# Reshaping a minibinder against a flagellin C-terminal domain protein

The binder covered a long, mostly helical surface on the flagellin C-terminal domain-containing protein of Echinimonas agarilytica. A stripe of leucine, isoleucine and aromatic side chains ran along this surface, bordered by polar and charged groups. The binder was a 67-residue minibinder made of two helices joined by a loop. All structures and outcomes here were computed, and none was tested in the laboratory.

Target sequence: MANRLSQSISEADFRSQGASDQINLKNTSEVYLEGATSDVLRAQELVVQSTNPLYDSSTLQSELDSIVDSVNQTAQQVLGTDTLLPTLNVSAAPADNLKAIESAAQHLGSAISQFGAESNGLSSQINTYQIQIENSSAARSRIEDTDFAQSTTELAQIRTQRETLIELQKDEDERKGRVVNQFI

Starting binder sequence: MSKEERTLELMKQILKLLQEIFSLWGELGRAIARGASSEETQAILGEIKRLQAEVAELEKEIEEINS

The predicted pose of the binder on its target:
Amino acid sequence: MANRLSQSISEADFRSQGASDQINLKNTSEVYLEGATSDVLRAQELVVQSTNPLYDSSTLQSELDSIVDSVNQTAQQVLGTDTLLPTLNVSAAPADNLKAIESAAQHLGSAISQFGAESNGLSSQINTYQIQIENSSAARSRIEDTDFAQSTTELAQIRTQRETLIELQKDEDERKGRVVNQFI
Amino acid sequence: MSKEERTLELMKQILKLLQEIFSLWGELGRAIARGASSEETQAILGEIKRLQAEVAELEKEIEEINS
């Protein structure tokens, strides 16, 4: 259930605010994809470090395994992609590990670009329909306001006629001596 | 119903669907943030695709009215 969006932005507020197309929903998914990209770049650093015998291979392998799990979890959740990164083994040829890393980085970059294009397209569509509906409704409202102004004039005339009739009835009652509001 | 009234009605329906799609993108982002399963996130994406197809059908109907 979309409780944060439902609680923070009511459907009416969403419709009425052009700024609502800038809300955090795009940012949340993009932040996770950007985090995955950062993790991929960290994996690249670790693979380079693994060529230096001064670094502990067991520590590097543990961090690489954690990064692979994190990147693949993000890819599955955000993109529905199967395994984006294979297991990266510090004992493998560095070129093979770097090739897998480059492929993952390219995939993430393409996904971020596509995500942005789809989000901007949706925001543009919403803005376009909101403006078109508002313009059509405003044209209708101006027609109704013209009818309302005419009706307001007619009501003022009826009111004046009613006030005149009340005055005439009051004069008539005074002549007969029978206007008695004693019972109220 | 006049062509203009039917077109306006369809545009309001499309806007509602687009806003639902926008809400589902937010739901996806929150589901990802709390570590939801692949099955849950794919269900949200599937619903987005279904609503996009409905929008396309309504847009086609507007085009036919104004052709």

In the starting model, the binder's first helix laid L8, M11, I14, L15 and L18 along the stripe formed by target L122, I126, Y129 and I133. Farther along, binder W25 met target F115, while the binder's loop and its neighbors rested near target Y32, Q77 and V78. Each mutant was made from the best design so far and compared with it.

## The first helix and its outer edge

Predicted binding by the M11→L mutant trailed that of the starting design. In the binder's first helix, M11 had lain against target Y129, Q132 and I133. The mutant could not be placed reliably on the target, so its contacts were unknown. Leucine is also hydrophobic, but it is branched and shorter than methionine, and its shape may have suited the site less well. M11 stayed.

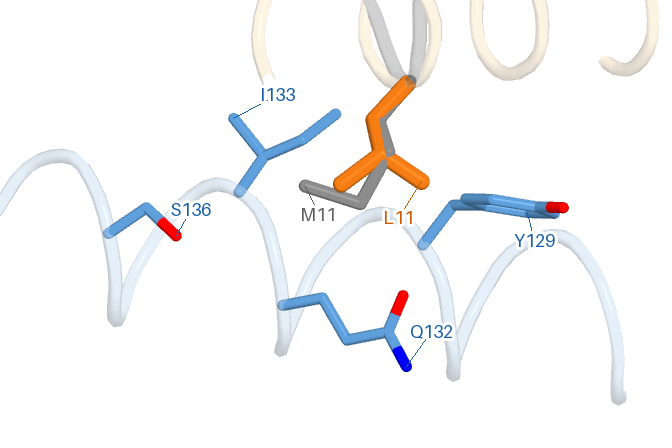
M11→L laid onto the earlier pose, with the old side chain gray, the new one orange, and target Y129, Q132, I133 and S136 blue. Dashes in these pictures mark polar contacts in a single prediction; only those that persist from model to model count as bonds in the text.

Q19→K amounted to a neutral mutation for predicted binding. Midway along the first helix, lysine leaned on target F14 as glutamine had, although the binder shifted. Both side chains have methylene groups that can rest on an aromatic ring, and the added charge found no steady partner in this pose. The mutation was not kept.

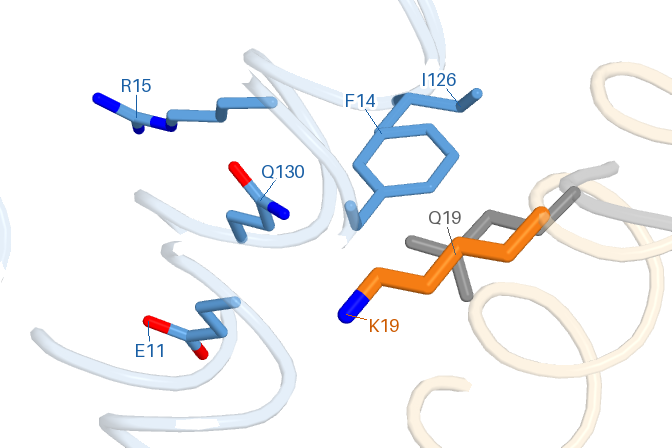
Q19→K beside target E11, F14, R15, I126 and Q130.

By the model's reckoning, the S23→Q mutant was about as good a binder as the starting design. The pose moved, but neither serine nor the longer glutamine made lasting contact with the target from this first-helix position, which probably explained the indifference. Serine remained.

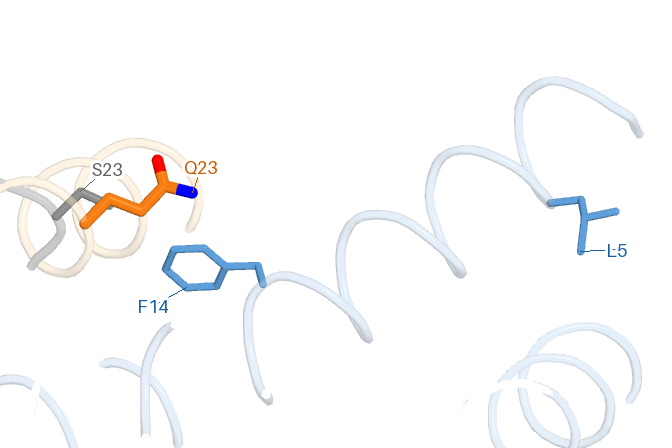
S23→Q with target L5 and F14.

M11→Q was expected to leave the strength of the complex essentially unchanged. In a shifted pose, glutamine preserved methionine's contacts with target Y129 and I133 and formed a hydrogen bond to target Q132. Set beside the leucine result, this suggested that reach and flexibility mattered more here than hydrophobicity alone. The starting design was retained.

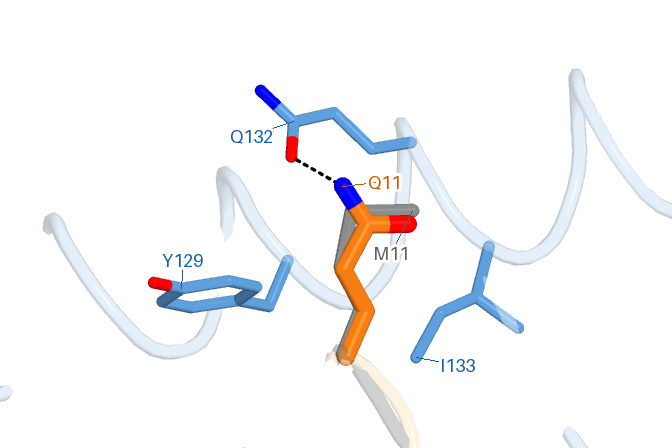
M11→Q near target Y129, Q132 and I133, with the old binder laid onto the new pose.

Applied near the start of the first helix, E5→K was predicted to be neutral for binding. Glutamate had only grazed target R140. After the binder shifted, lysine lay against that arginine, bringing two positive charges close together. Added contact may have offset the repulsion, or water may have screened it. E5 was left in place.

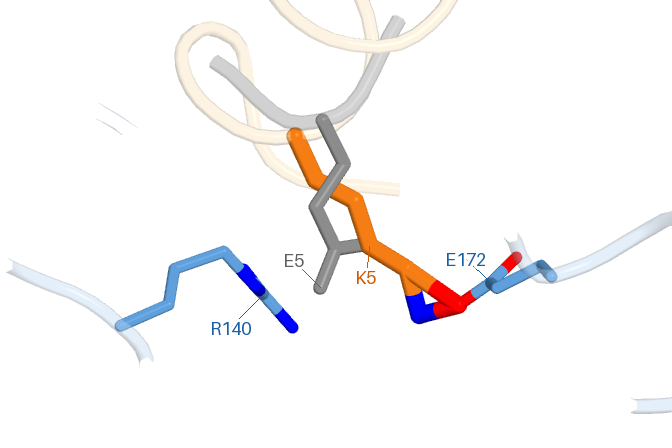
E5→K with target R140 and E172.

## The hydrophobic stripe and the patch around target F115

When introduced together into the first helix, I21→E and L28→F improved predicted binding. Binder E21 kept isoleucine's contact with target L122 and added a salt bridge to target R162, despite sitting near the similarly charged target E118. Binder L28 had scarcely reached target Q77, whereas the larger F28 settled against target V78 and F115, a nonpolar patch suited to an aromatic ring.

The pose also shifted, bringing binder T7 and M11 against target F148 and binder W25 against target E118. Neither mutation was tried alone, so the gain belonged to the pair. Both were carried forward in the best design so far.

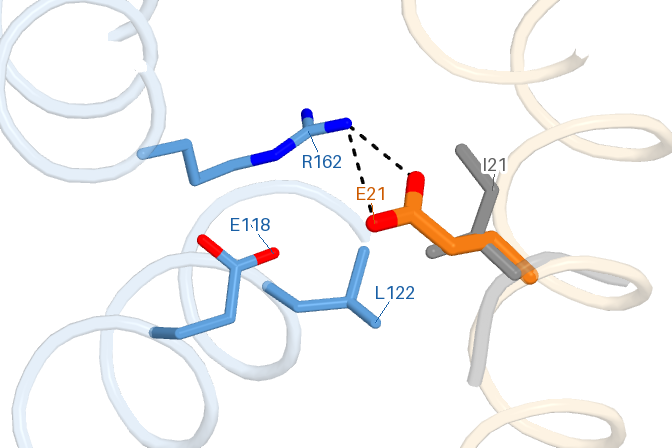
I21→E near target E118, L122 and R162, with the old binder laid onto the new pose.

With E5→Q and L18→V, modelled binding fell far behind that of the best design so far. In that design, binder E5 formed a salt bridge with target R140, and binder L18 sat among target L122, Q125, I126 and Y129. No trustworthy pose emerged for the mutant. Glutamine lacks the charge for a salt bridge, while valine is shorter than leucine and less comfortable in a helix. Either change could have contributed, and both were discarded.

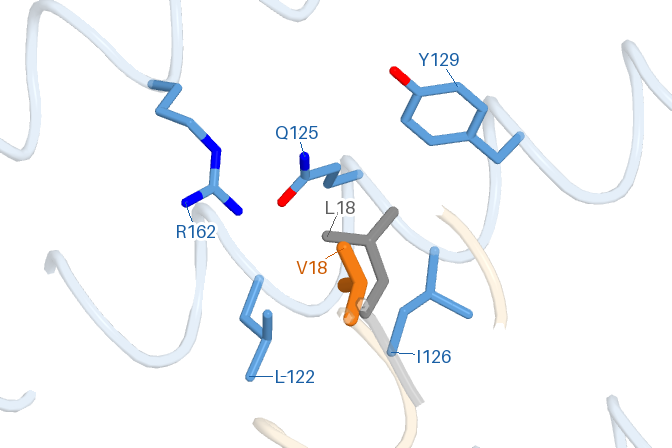
L18→V among target L122, Q125, I126, Y129 and R162.

The pair K12→F and F28→L counted as a downgrade to predicted binding. On the first helix, F12 kept lysine's contact with target I133 and also reached target S151. Leucine at binder position 28, however, lost the ring's hold on target V78 and F115 and found no steady replacement. The binder moved, its T7 and M11 left target F148, and its E21 lost the salt bridge to target R162. Removing the F28 ring was a plausible cause, although F12 could not be cleared of blame. Neither mutation was kept.

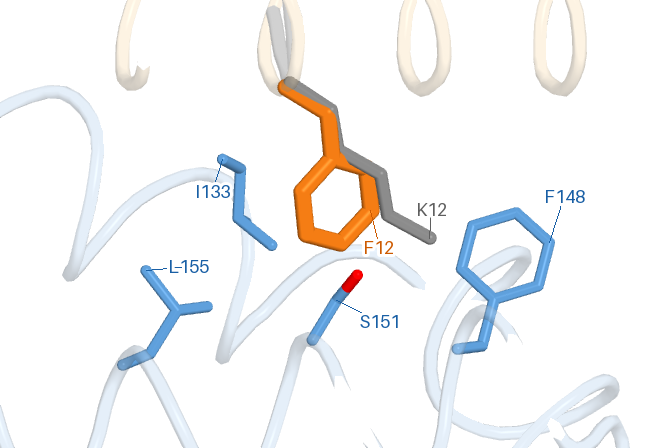
K12→F near target I133, F148, S151 and L155, with the old binder laid onto the new pose.

The I14→V mutant was computed to bind about as well as the best design so far. Valine is one carbon smaller than isoleucine, yet it still reached target Y129 from the first helix. The extra carbon apparently added little, and I14 stayed.

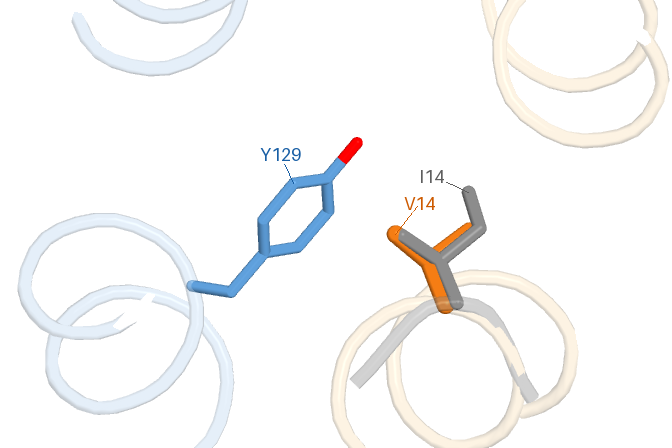
I14→V beside target Y129.

Together, E21→R and I32→V were expected to leave the complex about as stable as before. Binder R21 still touched target L122, but gave up both the salt bridge to target R162 and the like-charge encounter with target E118. Near the end of the first helix, V32 held on to target Y32 and V78 but lost target T28.

Binder T7 and M11 also parted from target F148, and binder Q52 lost a hydrogen bond to target E118. The contacts did not explain why these losses cost so little. The design kept E21 and I32.

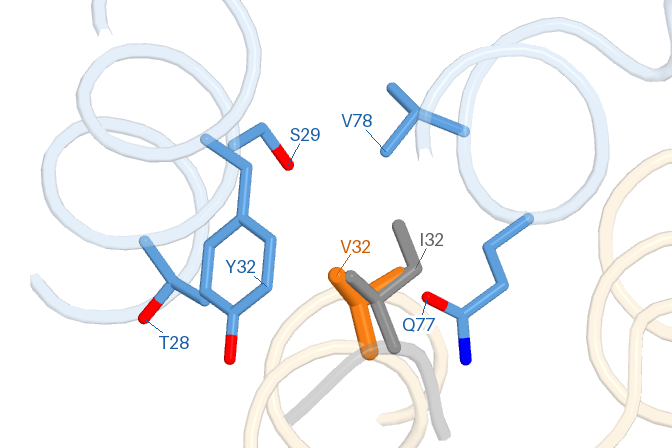
I32→V with target T28, S29, Y32, Q77 and V78.

## Around target Y129 and F14

The combination of I14→Y and Q19→V was predicted to be severely detrimental to binding. Binder I14 had rested on target Y129 and binder Q19 on target F14, but the mutant's placement was too uncertain to show new contacts. A bulky tyrosine may have crowded a site where isoleucine and valine both fitted. Valine at position 19 may also have lacked reach or weakened the helix. Both mutations were dropped.

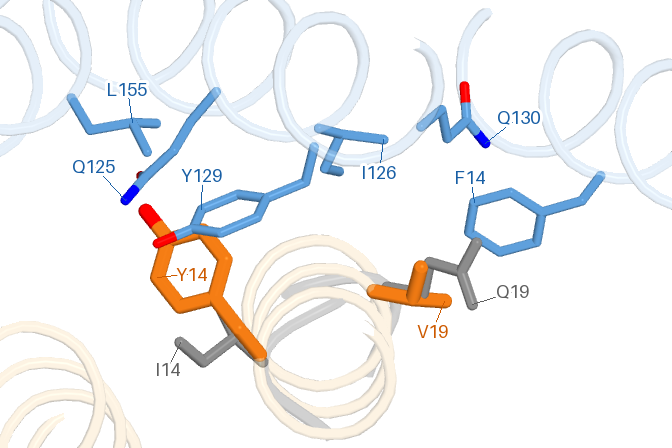
I14→Y and Q19→V laid onto the earlier pose, near target F14, Q125, I126, Y129, Q130 and L155.

When introduced into the design carrying E21 and F28, Q19→K improved predicted binding. Lysine again preserved the contact with target F14, and this time it also formed a salt bridge with target E11. The same mutation had been neutral in the starting design, so the intervening change of pose may have brought the charges within reach. A mutation's value can depend on the rest of the binder. K19 joined the best design so far.

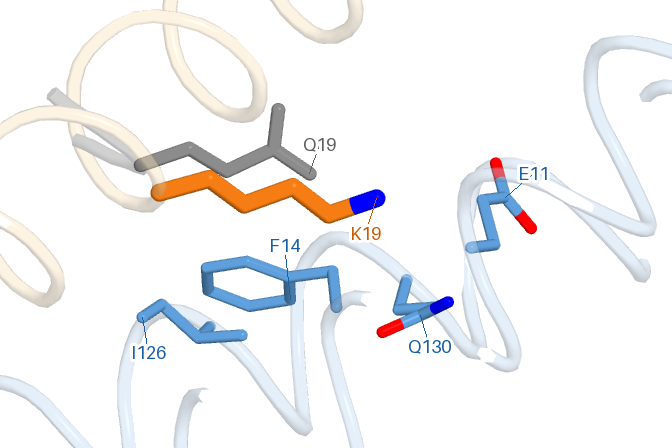
Q19→K beside target E11, F14, I126 and Q130.

## The second helix

Computed binding by the E59→R mutant fell short of that of the best design so far. From the binder's second helix, E59 had made hydrogen bonds to target Q125 and Y129 and a salt bridge to target R159. Arginine kept the hydrogen bonds but could not pair with another positive charge. This pointed to the negative charge as the useful feature, and E59 was retained.

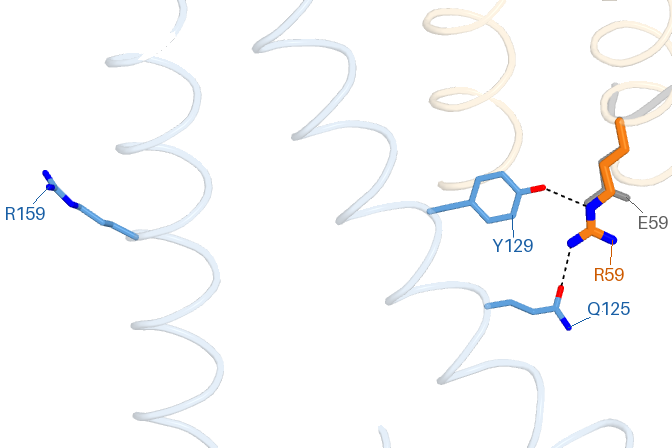
E59→R with target Q125, Y129 and R159.

## Around target L122 and I126

Taken together, L18→R and K19→F were a predicted downgrade to binding. Binder R18 still lay against target L122 and I126 and made a hydrogen bond to target Q125, but it lost leucine's contact with target Y129. Binder F19 touched target E11, F14 and I126 without lysine's salt bridge, and binder F22 lost contact with target G18. Placing a charge in the hydrophobic stripe and removing a charge pair beside it could each have been costly. Neither mutation was carried forward.

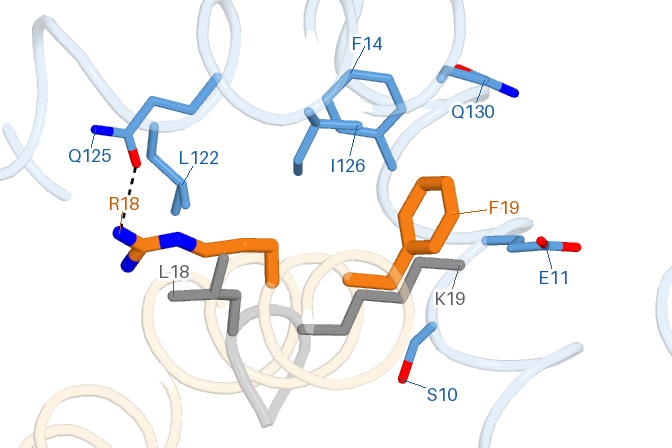
L18→R and K19→F with target E11, F14, L122, Q125 and I126.

By the model's reckoning, the F22→D mutant was a far stronger binder than the best design so far. From the first helix, F22 had spread across target F14, G18, A19, D21, Q22, L122 and I126. The much smaller aspartate kept the contact with target L122 and met target K26 in a salt bridge. Elsewhere, binder I32 gained contact with target S29, while binder K19 left target F14.

Part of the ring's surroundings had been polar, so a well-placed charge may have suited this edge of the stripe better. Touching more residues had not made phenylalanine the better choice. D22 was kept.

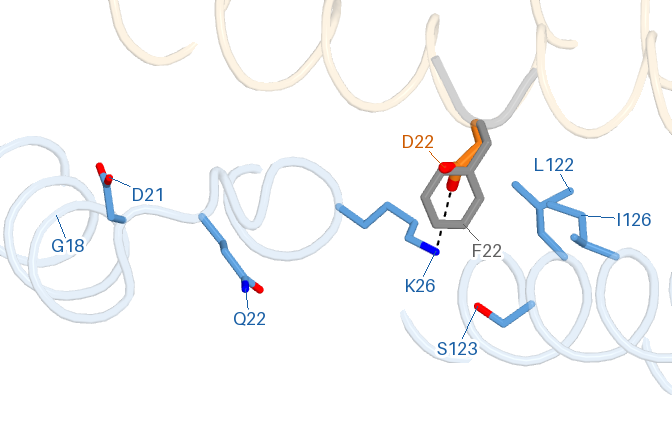
F22→D among target G18, D21, Q22, K26, L122, S123 and I126.

## The whole interface

The best design overall carried Q19→K, I21→E, F22→D and L28→F. It was predicted to bind far better than the starting design, and its interface was modelled with confidence.

Final binder sequence: MSKEERTLELMKQILKLLKEEDSLWGEFGRAIARGASSEETQAILGEIKRLQAEVAELEKEIEEINS

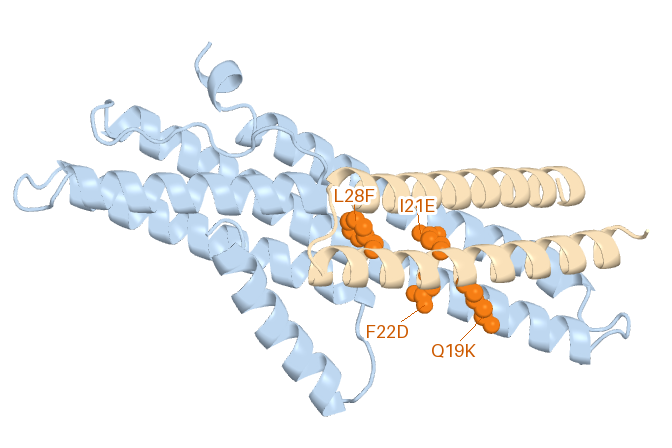
The final complex, with the target pale blue, the binder pale orange, and side chains that differ from the start shown as orange spheres.

The predictions favored a nonpolar face on the binder's first helix, with L8, M11, I14, L15 and L18 covering the target stripe from L122 to I133. Position 11 accepted a long, flexible methionine or glutamine, and position 14 a compact isoleucine or valine. Toward the loop, the favored design placed aromatic W25 and F28 on target F115 and I32 against target Y32 and V78. Binder A36, T41 and Q42, which were never varied, made hydrogen bonds to target Q77.

Around that core, the predictions favored charges with opposite partners, most clearly binder D22 with target K26 and binder E59 with target R159. Binder E21 paired with target R162, although a double mutant lost that bridge at no apparent cost. Binder K19 helped when it reached target E11, but it was not among the steady contacts of the final interface.

The models disfavored leucine at binder position 11 and arginine at 59, and strongly preferred aspartate to phenylalanine at 22. Less certainly, because these mutations came in pairs, they argued against shrinking or charging L18, enlarging I14, putting a hydrophobic residue at 19, or removing the aromatic ring at 28.